Engineer: The target is the RNA-binding protein TTE2299 from Caldanaerobacter subterraneus subsp. tengcongensis.

Target sequence: MAEQCPPKRVVGAKQTLKAVLNCKVAQVYIAKDAEEHVVKKIKEACEEKGIKIVYIDTMKELGRMCGIDVGAATAADVIGER

Starting minibinder: PSWKELEDLADRYNAEIMEVLAHGKDPELRRLSKRAYRAYARSDPDKMSLEEFAEVVRAMGEVAAAIRAARQ

The predicted pose of the binder on its target:
Amino acid sequence: MAEQCPPKRVVGAKQTLKAVLNCKVAQVYIAKDAEEHVVKKIKEACEEKGIKIVYIDTMKELGRMCGIDVGAATAADVIGER
Amino acid sequence: PSWKELEDLADRYNAEIMEVLAHGKDPELRRLSKRAYRAYARSDPDKMSLEEFAEVVRAMGEVAAAIRAARQ
Repeated sequence: MAEQCPPKRVVGAKQTLKAVLNCKVAQVYIAKDAEEHVVKKIKEACEEKGIKIVYIDTMKELGRMCGIDVGAATAADVIGER
Repeated sequence: PSWKELEDLADRYNAEIMEVLAHGKDPELRRLSKRAYRAYARSDPDKMSLEEFAEVVRAMGEVAAAIRAARQ
């Protein structure tokens, strides 16, 4: 039950949504050119929980921020257990 | 396998794939990891069958196995 939320950046919409629902998250990053159906649930969860969303211009830029050379629709900075 | 089992497998494989995409030096492993990641990122469990998602996860597993073999 413990240690499901190590402090780190998770990358990708599926990992981001799981972190928002299950962990304490400092902020979420969303690429402006990501498809709405990919990010919709994440936006809704962030609004409900009061989590800050930082918008990044493109998926390519967000991927680069996260240290990978593929595009990323979203990422989240996990800071611990809820 | 159930949705839960497939999602748990995908989480583990994705962690290995992300490590290659962030830190890997092997061009072929990076190429395989990018392809598997893109397919996984495009997948939508709300709009695909269990069998379709299982195939995405199986492909990720093949890449994860190649990553592990290269470490030996």

Analyst: All structures and outcomes here are predicted by computation, with nothing measured experimentally.

Engineer: What does F to W at position 53, in the binder's third helix, do?

Analyst: It outperforms the starting design in silico and becomes the incumbent. Phenylalanine has no consistent target contact, whereas the larger tryptophan ring rests against target K14. Elsewhere, binder E7 gains packing and a salt bridge with target K18, and binder M18 meets target I68, so the benefit may be partly indirect.

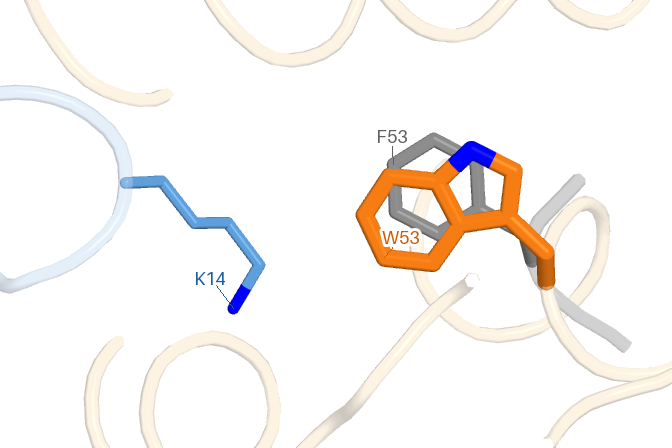
F to W at position 53 beside target K14, with the old side chain gray, the new one orange and target residues blue. In every panel, a dashed line is a polar contact in that particular model; some don't hold up in repeat predictions, and the text doesn't count them.

Engineer: And L to A at position 21, in the first helix?

Analyst: That is expected to hurt badly, so leucine stays. It lies against target I68, and with alanine there is no reliable predicted pose. A methyl group is probably too short to keep that hydrophobic contact.

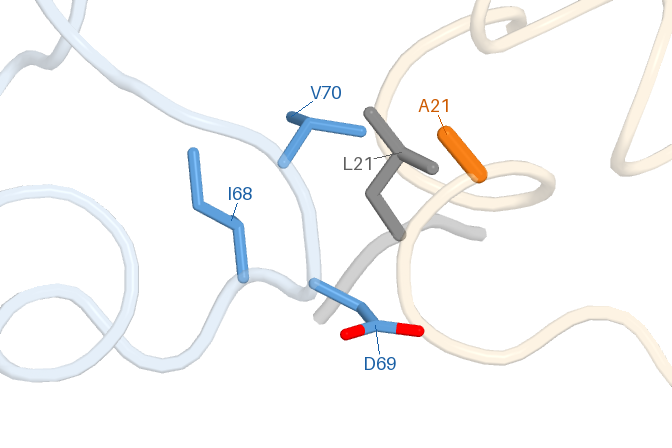
L to A at position 21, with target I68, D69 and V70.

Engineer: How about K to Y at position 34, in the second helix?

Analyst: It underperforms the incumbent by far in silico. Lysine lies along target D69 and forms a salt bridge with it. Tyrosine instead contacts target V70, as binder L21 now does, but that apparently cannot replace the charge pair.

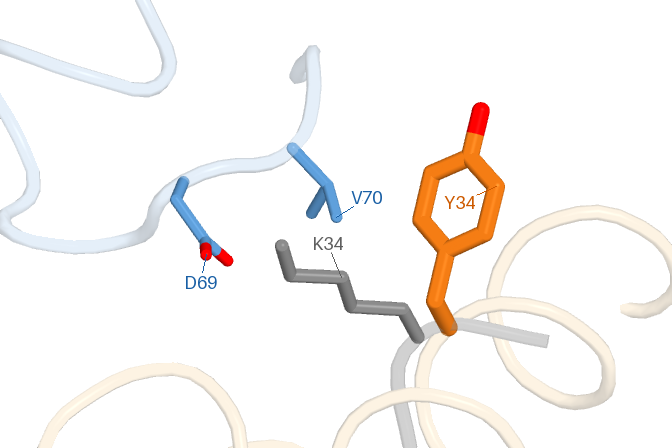
K to Y at position 34, with target D69 and V70.

Engineer: What about N to L at position 14 with L to V at position 21, both in the first helix?

Analyst: Together they are expected to hurt greatly. Binder N14 only grazes target Q15, while binder L21 leans on target I68, and the candidate cannot be placed with confidence. Shortening residue 21 again is a plausible cause, though neither mutation is isolated.

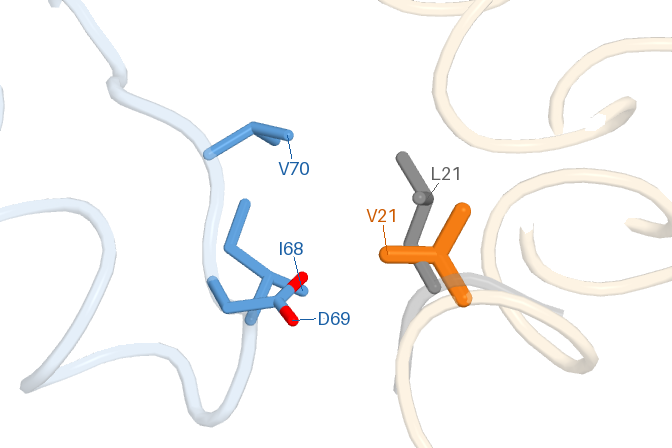
L to V at position 21, with target I68, D69 and V70.

Engineer: Next is Y to M at position 37, in the second helix.

Analyst: This candidate underperforms severely in silico. Tyrosine covers target V70, and methionine yields no dependable pose. A flexible chain may be a poor substitute for a rigid ring here.

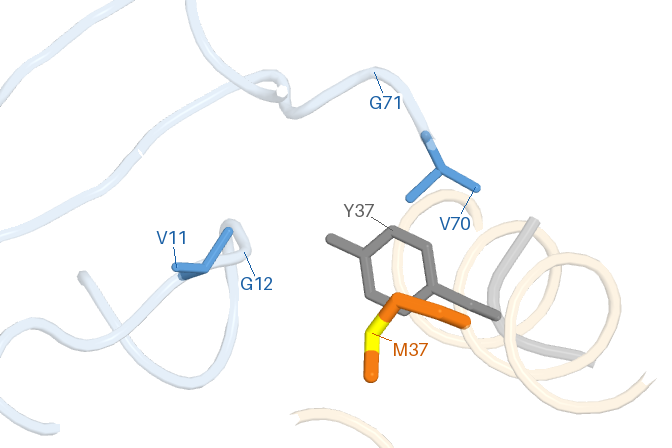
Y to M at position 37, with target V11, G12, V70 and G71.

Engineer: And Y to V at position 37?

Analyst: It is expected to hurt, though less than methionine. Valine still reaches target V70, so merely touching that residue seems insufficient. The breadth of the ring probably matters.

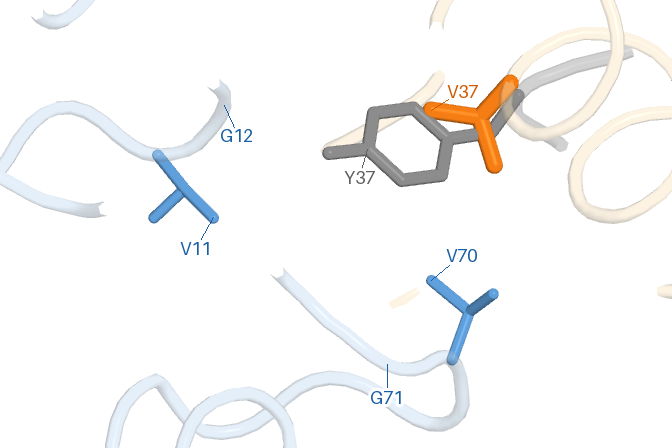
Y to V at position 37, with target V11, G12, V70 and G71.

Engineer: Suppose Y to V at position 37 comes with E to Q at position 7, in the first helix.

Analyst: The pair underperforms heavily in silico, with no trustworthy pose. Besides replacing the ring on target V70, it removes the charge that binder E7 pairs with target K18. Valine alone costs less, which suggests that the salt bridge contributes.

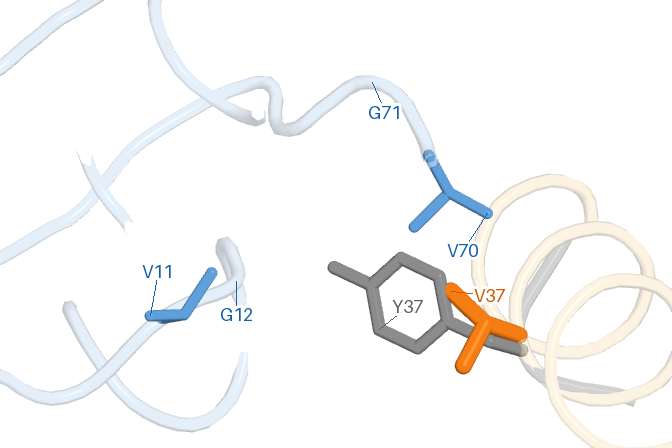
Y to V at position 37, laid onto the earlier design's pose, with target V11, G12, V70 and G71.

Engineer: What of R to M at position 30 with K to T at position 34, along the second helix?

Analyst: They are expected to hurt, leaving W53 the only mutation kept. Both original residues form salt bridges with target D69. Methionine now touches that aspartate and threonine meets target V70, but neither offers a positive charge, which likely explains the joint loss.

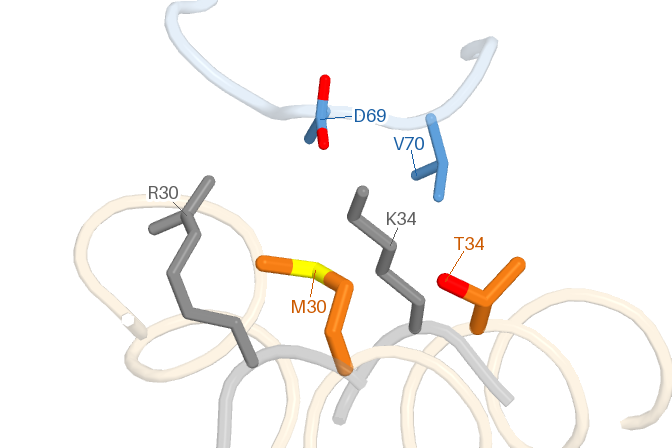
R to M at position 30 and K to T at position 34, with target D69 and V70.

Engineer: How does A to K at position 22, in the first helix, fare?

Analyst: It outperforms the incumbent in silico and is carried forward. Alanine skims target G67 and I68, and lysine adds only a faint touch on target C66. These contacts do not explain the gain.

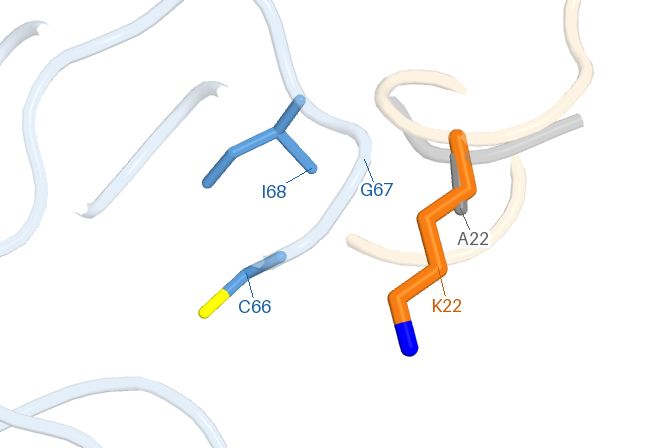
A to K at position 22, with target C66, G67 and I68.

Engineer: And N to F at position 14 with A to L at position 39, in the second helix?

Analyst: The combination is expected to help and becomes the incumbent. Phenylalanine settles against target Q15, which asparagine hardly reaches, while residue 39 has no stable target contact either way. Binder Y37 gains packing with target I68 and G71 and a hydrogen bond to the G71 backbone, although binder S43 loses one hydrogen bond to target K14. Neither mutation can take sole credit from this comparison.

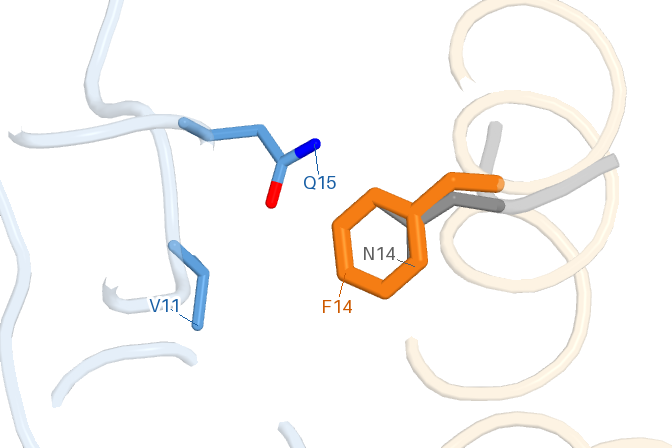
N to F at position 14, with target V11 and Q15.

Engineer: From there, what does F to V at position 14 do?

Analyst: In silico, it underperforms by a wide margin. Valine scarcely reaches target Q15, and binder Y37 loses its new contacts, though binder K34 gains packing on target D69. Since binder L39 remains, the ring at 14 appears to support Y37's fit.

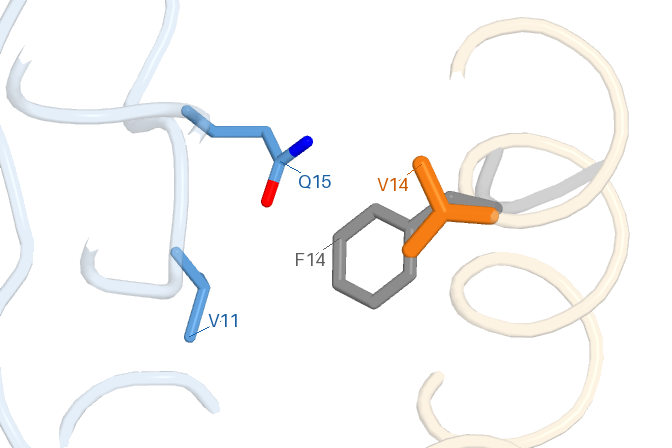
F to V at position 14, with target V11 and Q15.

Engineer: And F to Y at position 14?

Analyst: The prediction is about level, so phenylalanine stays. Tyrosine keeps the contact with target Q15 and adds a hydrogen bond to the backbone of target V11. Lost packing may offset that: binder E7, Y37 and Y40 ease off target K18, G71 and Q15, respectively.

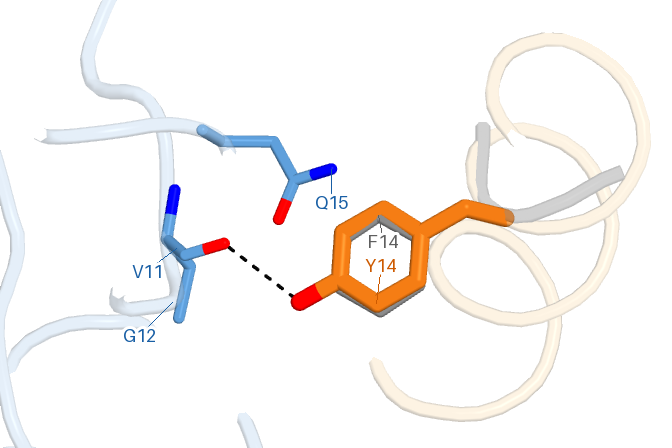
F to Y at position 14, with target V11, G12 and Q15.

Engineer: What about K to Q at position 22?

Analyst: Little change is expected, and the incumbent stands. Lysine lightly brushes target R9, V11 and C66 through I68, while glutamine hydrogen bonds to the C66 backbone. A positive charge seems unnecessary here.

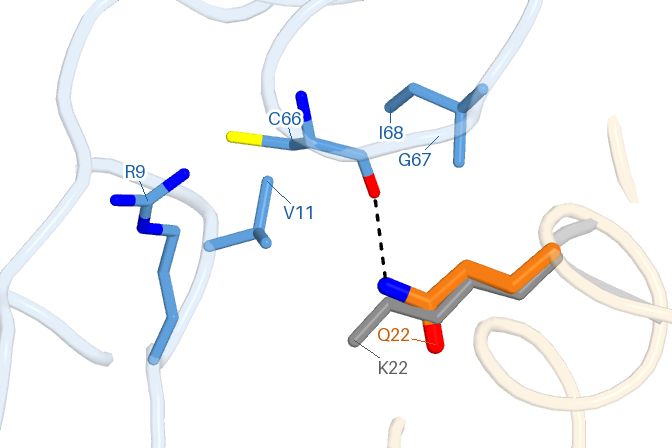
K to Q at position 22, with target R9, V11, C66, G67 and I68.

Engineer: How does F to T at position 14 compare?

Analyst: It is expected to hurt sharply. Like valine, threonine is short and branched, and it makes only glancing contact with target Q15. Binder Y37 again loses its contacts with target I68 and G71, strengthening the case for an aromatic ring at 14.

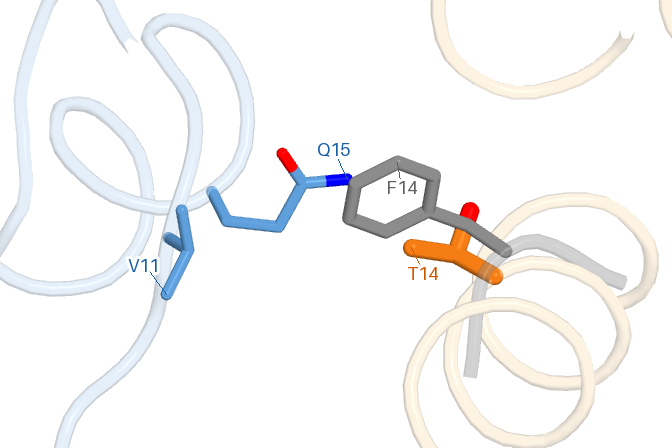
F to T at position 14, with target V11 and Q15.

Engineer: Take K to L at position 47, in a loop, with E to A at position 51, in the third helix.

Analyst: That candidate roughly ties in silico and is not kept. Binder K47 just grazes target H37, and leucine makes no lasting contact. Residue 51 has none before or after, so both sites look peripheral.

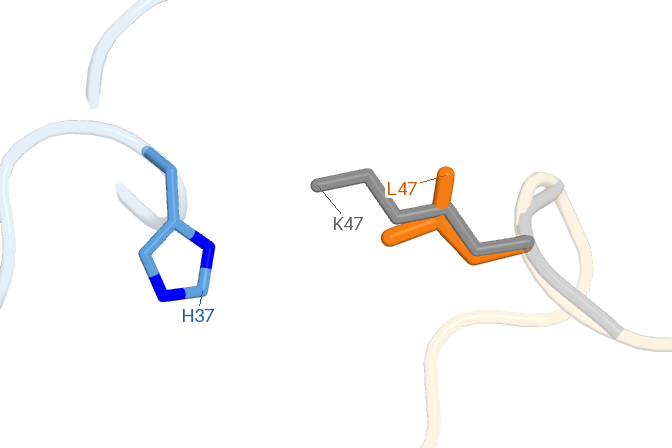
K to L at position 47, with target H37.

Engineer: And R to L at position 38, in the second helix?

Analyst: It is expected to be about neutral, so arginine remains. Its marginal contact with target V70 disappears with leucine and presumably contributes little.

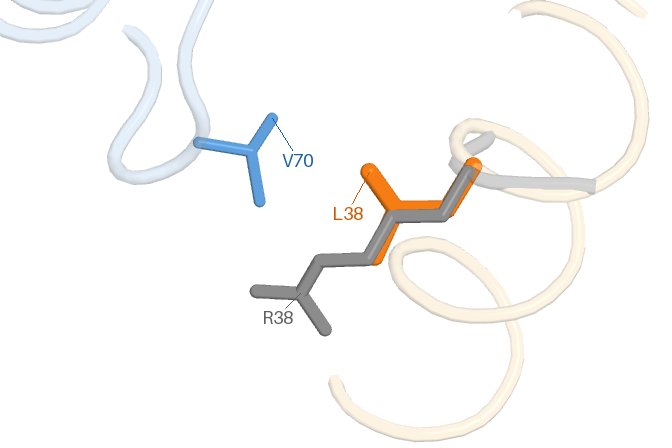
R to L at position 38, with target V70.

Engineer: What happens with A to Y at position 41, in the same helix?

Analyst: It underperforms in silico and is dropped. Alanine hardly touches target K14, while tyrosine reaches target V38, M59 and A73. The added contacts do not account for the loss, though the bulk may be hard to accommodate.

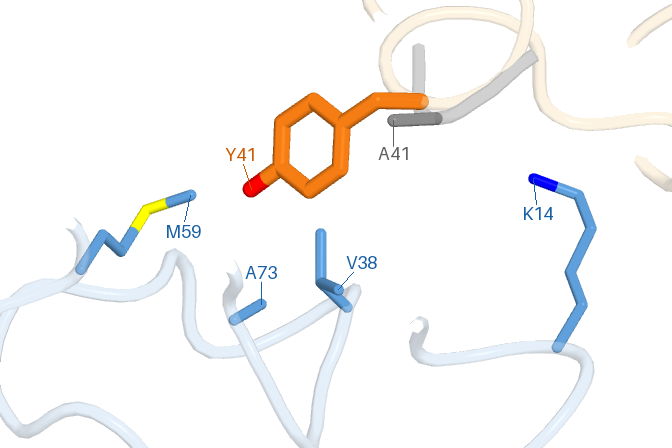
A to Y at position 41, with target K14, V38, M59 and A73.

Engineer: Which design is best overall?

Analyst: The incumbent, which far outperforms the start in silico. It carries F to W at position 53, A to K at position 22, N to F at position 14 and A to L at position 39.

Final sequence: PSWKELEDLADRYFAEIMEVLKHGKDPELRRLSKRAYRLYARSDPDKMSLEEWAEVVRAMGEVAAAIRAARQ

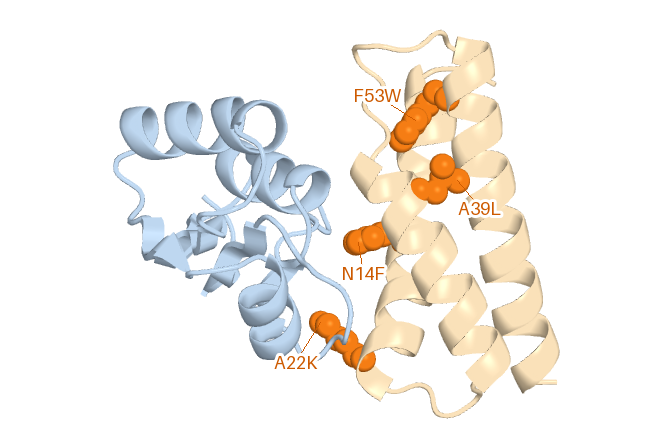
The final complex, with the target pale blue, the binder pale orange and side chains that differ from the start as orange spheres.

Engineer: What does this target want from a binder?

Analyst: The predictions favor hydrophobic cover for the target loop from I68 to G71, supplied by binder M18, leucine at 21 and tyrosine at 37. Around target K14 and Q15 they favor aromatic rings: phenylalanine or tyrosine at binder position 14 and tryptophan at 53. Binder Y40, S43 and P45 also contact that patch, though no candidate varies them.

They also favor complementary charges, with binder R30 and K34 facing target D69, and binder E7 facing target K18. Binder D11 and D46 add modelled but untested salt bridges to target K18 and K41, respectively. Lysine or glutamine suits binder position 22, while 38, 47 and 51 tolerate the replacements tried.

The predictions disfavor small side chains at binder positions 14 and 21, losing the ring at 37, removing the paired charges and putting tyrosine at 41.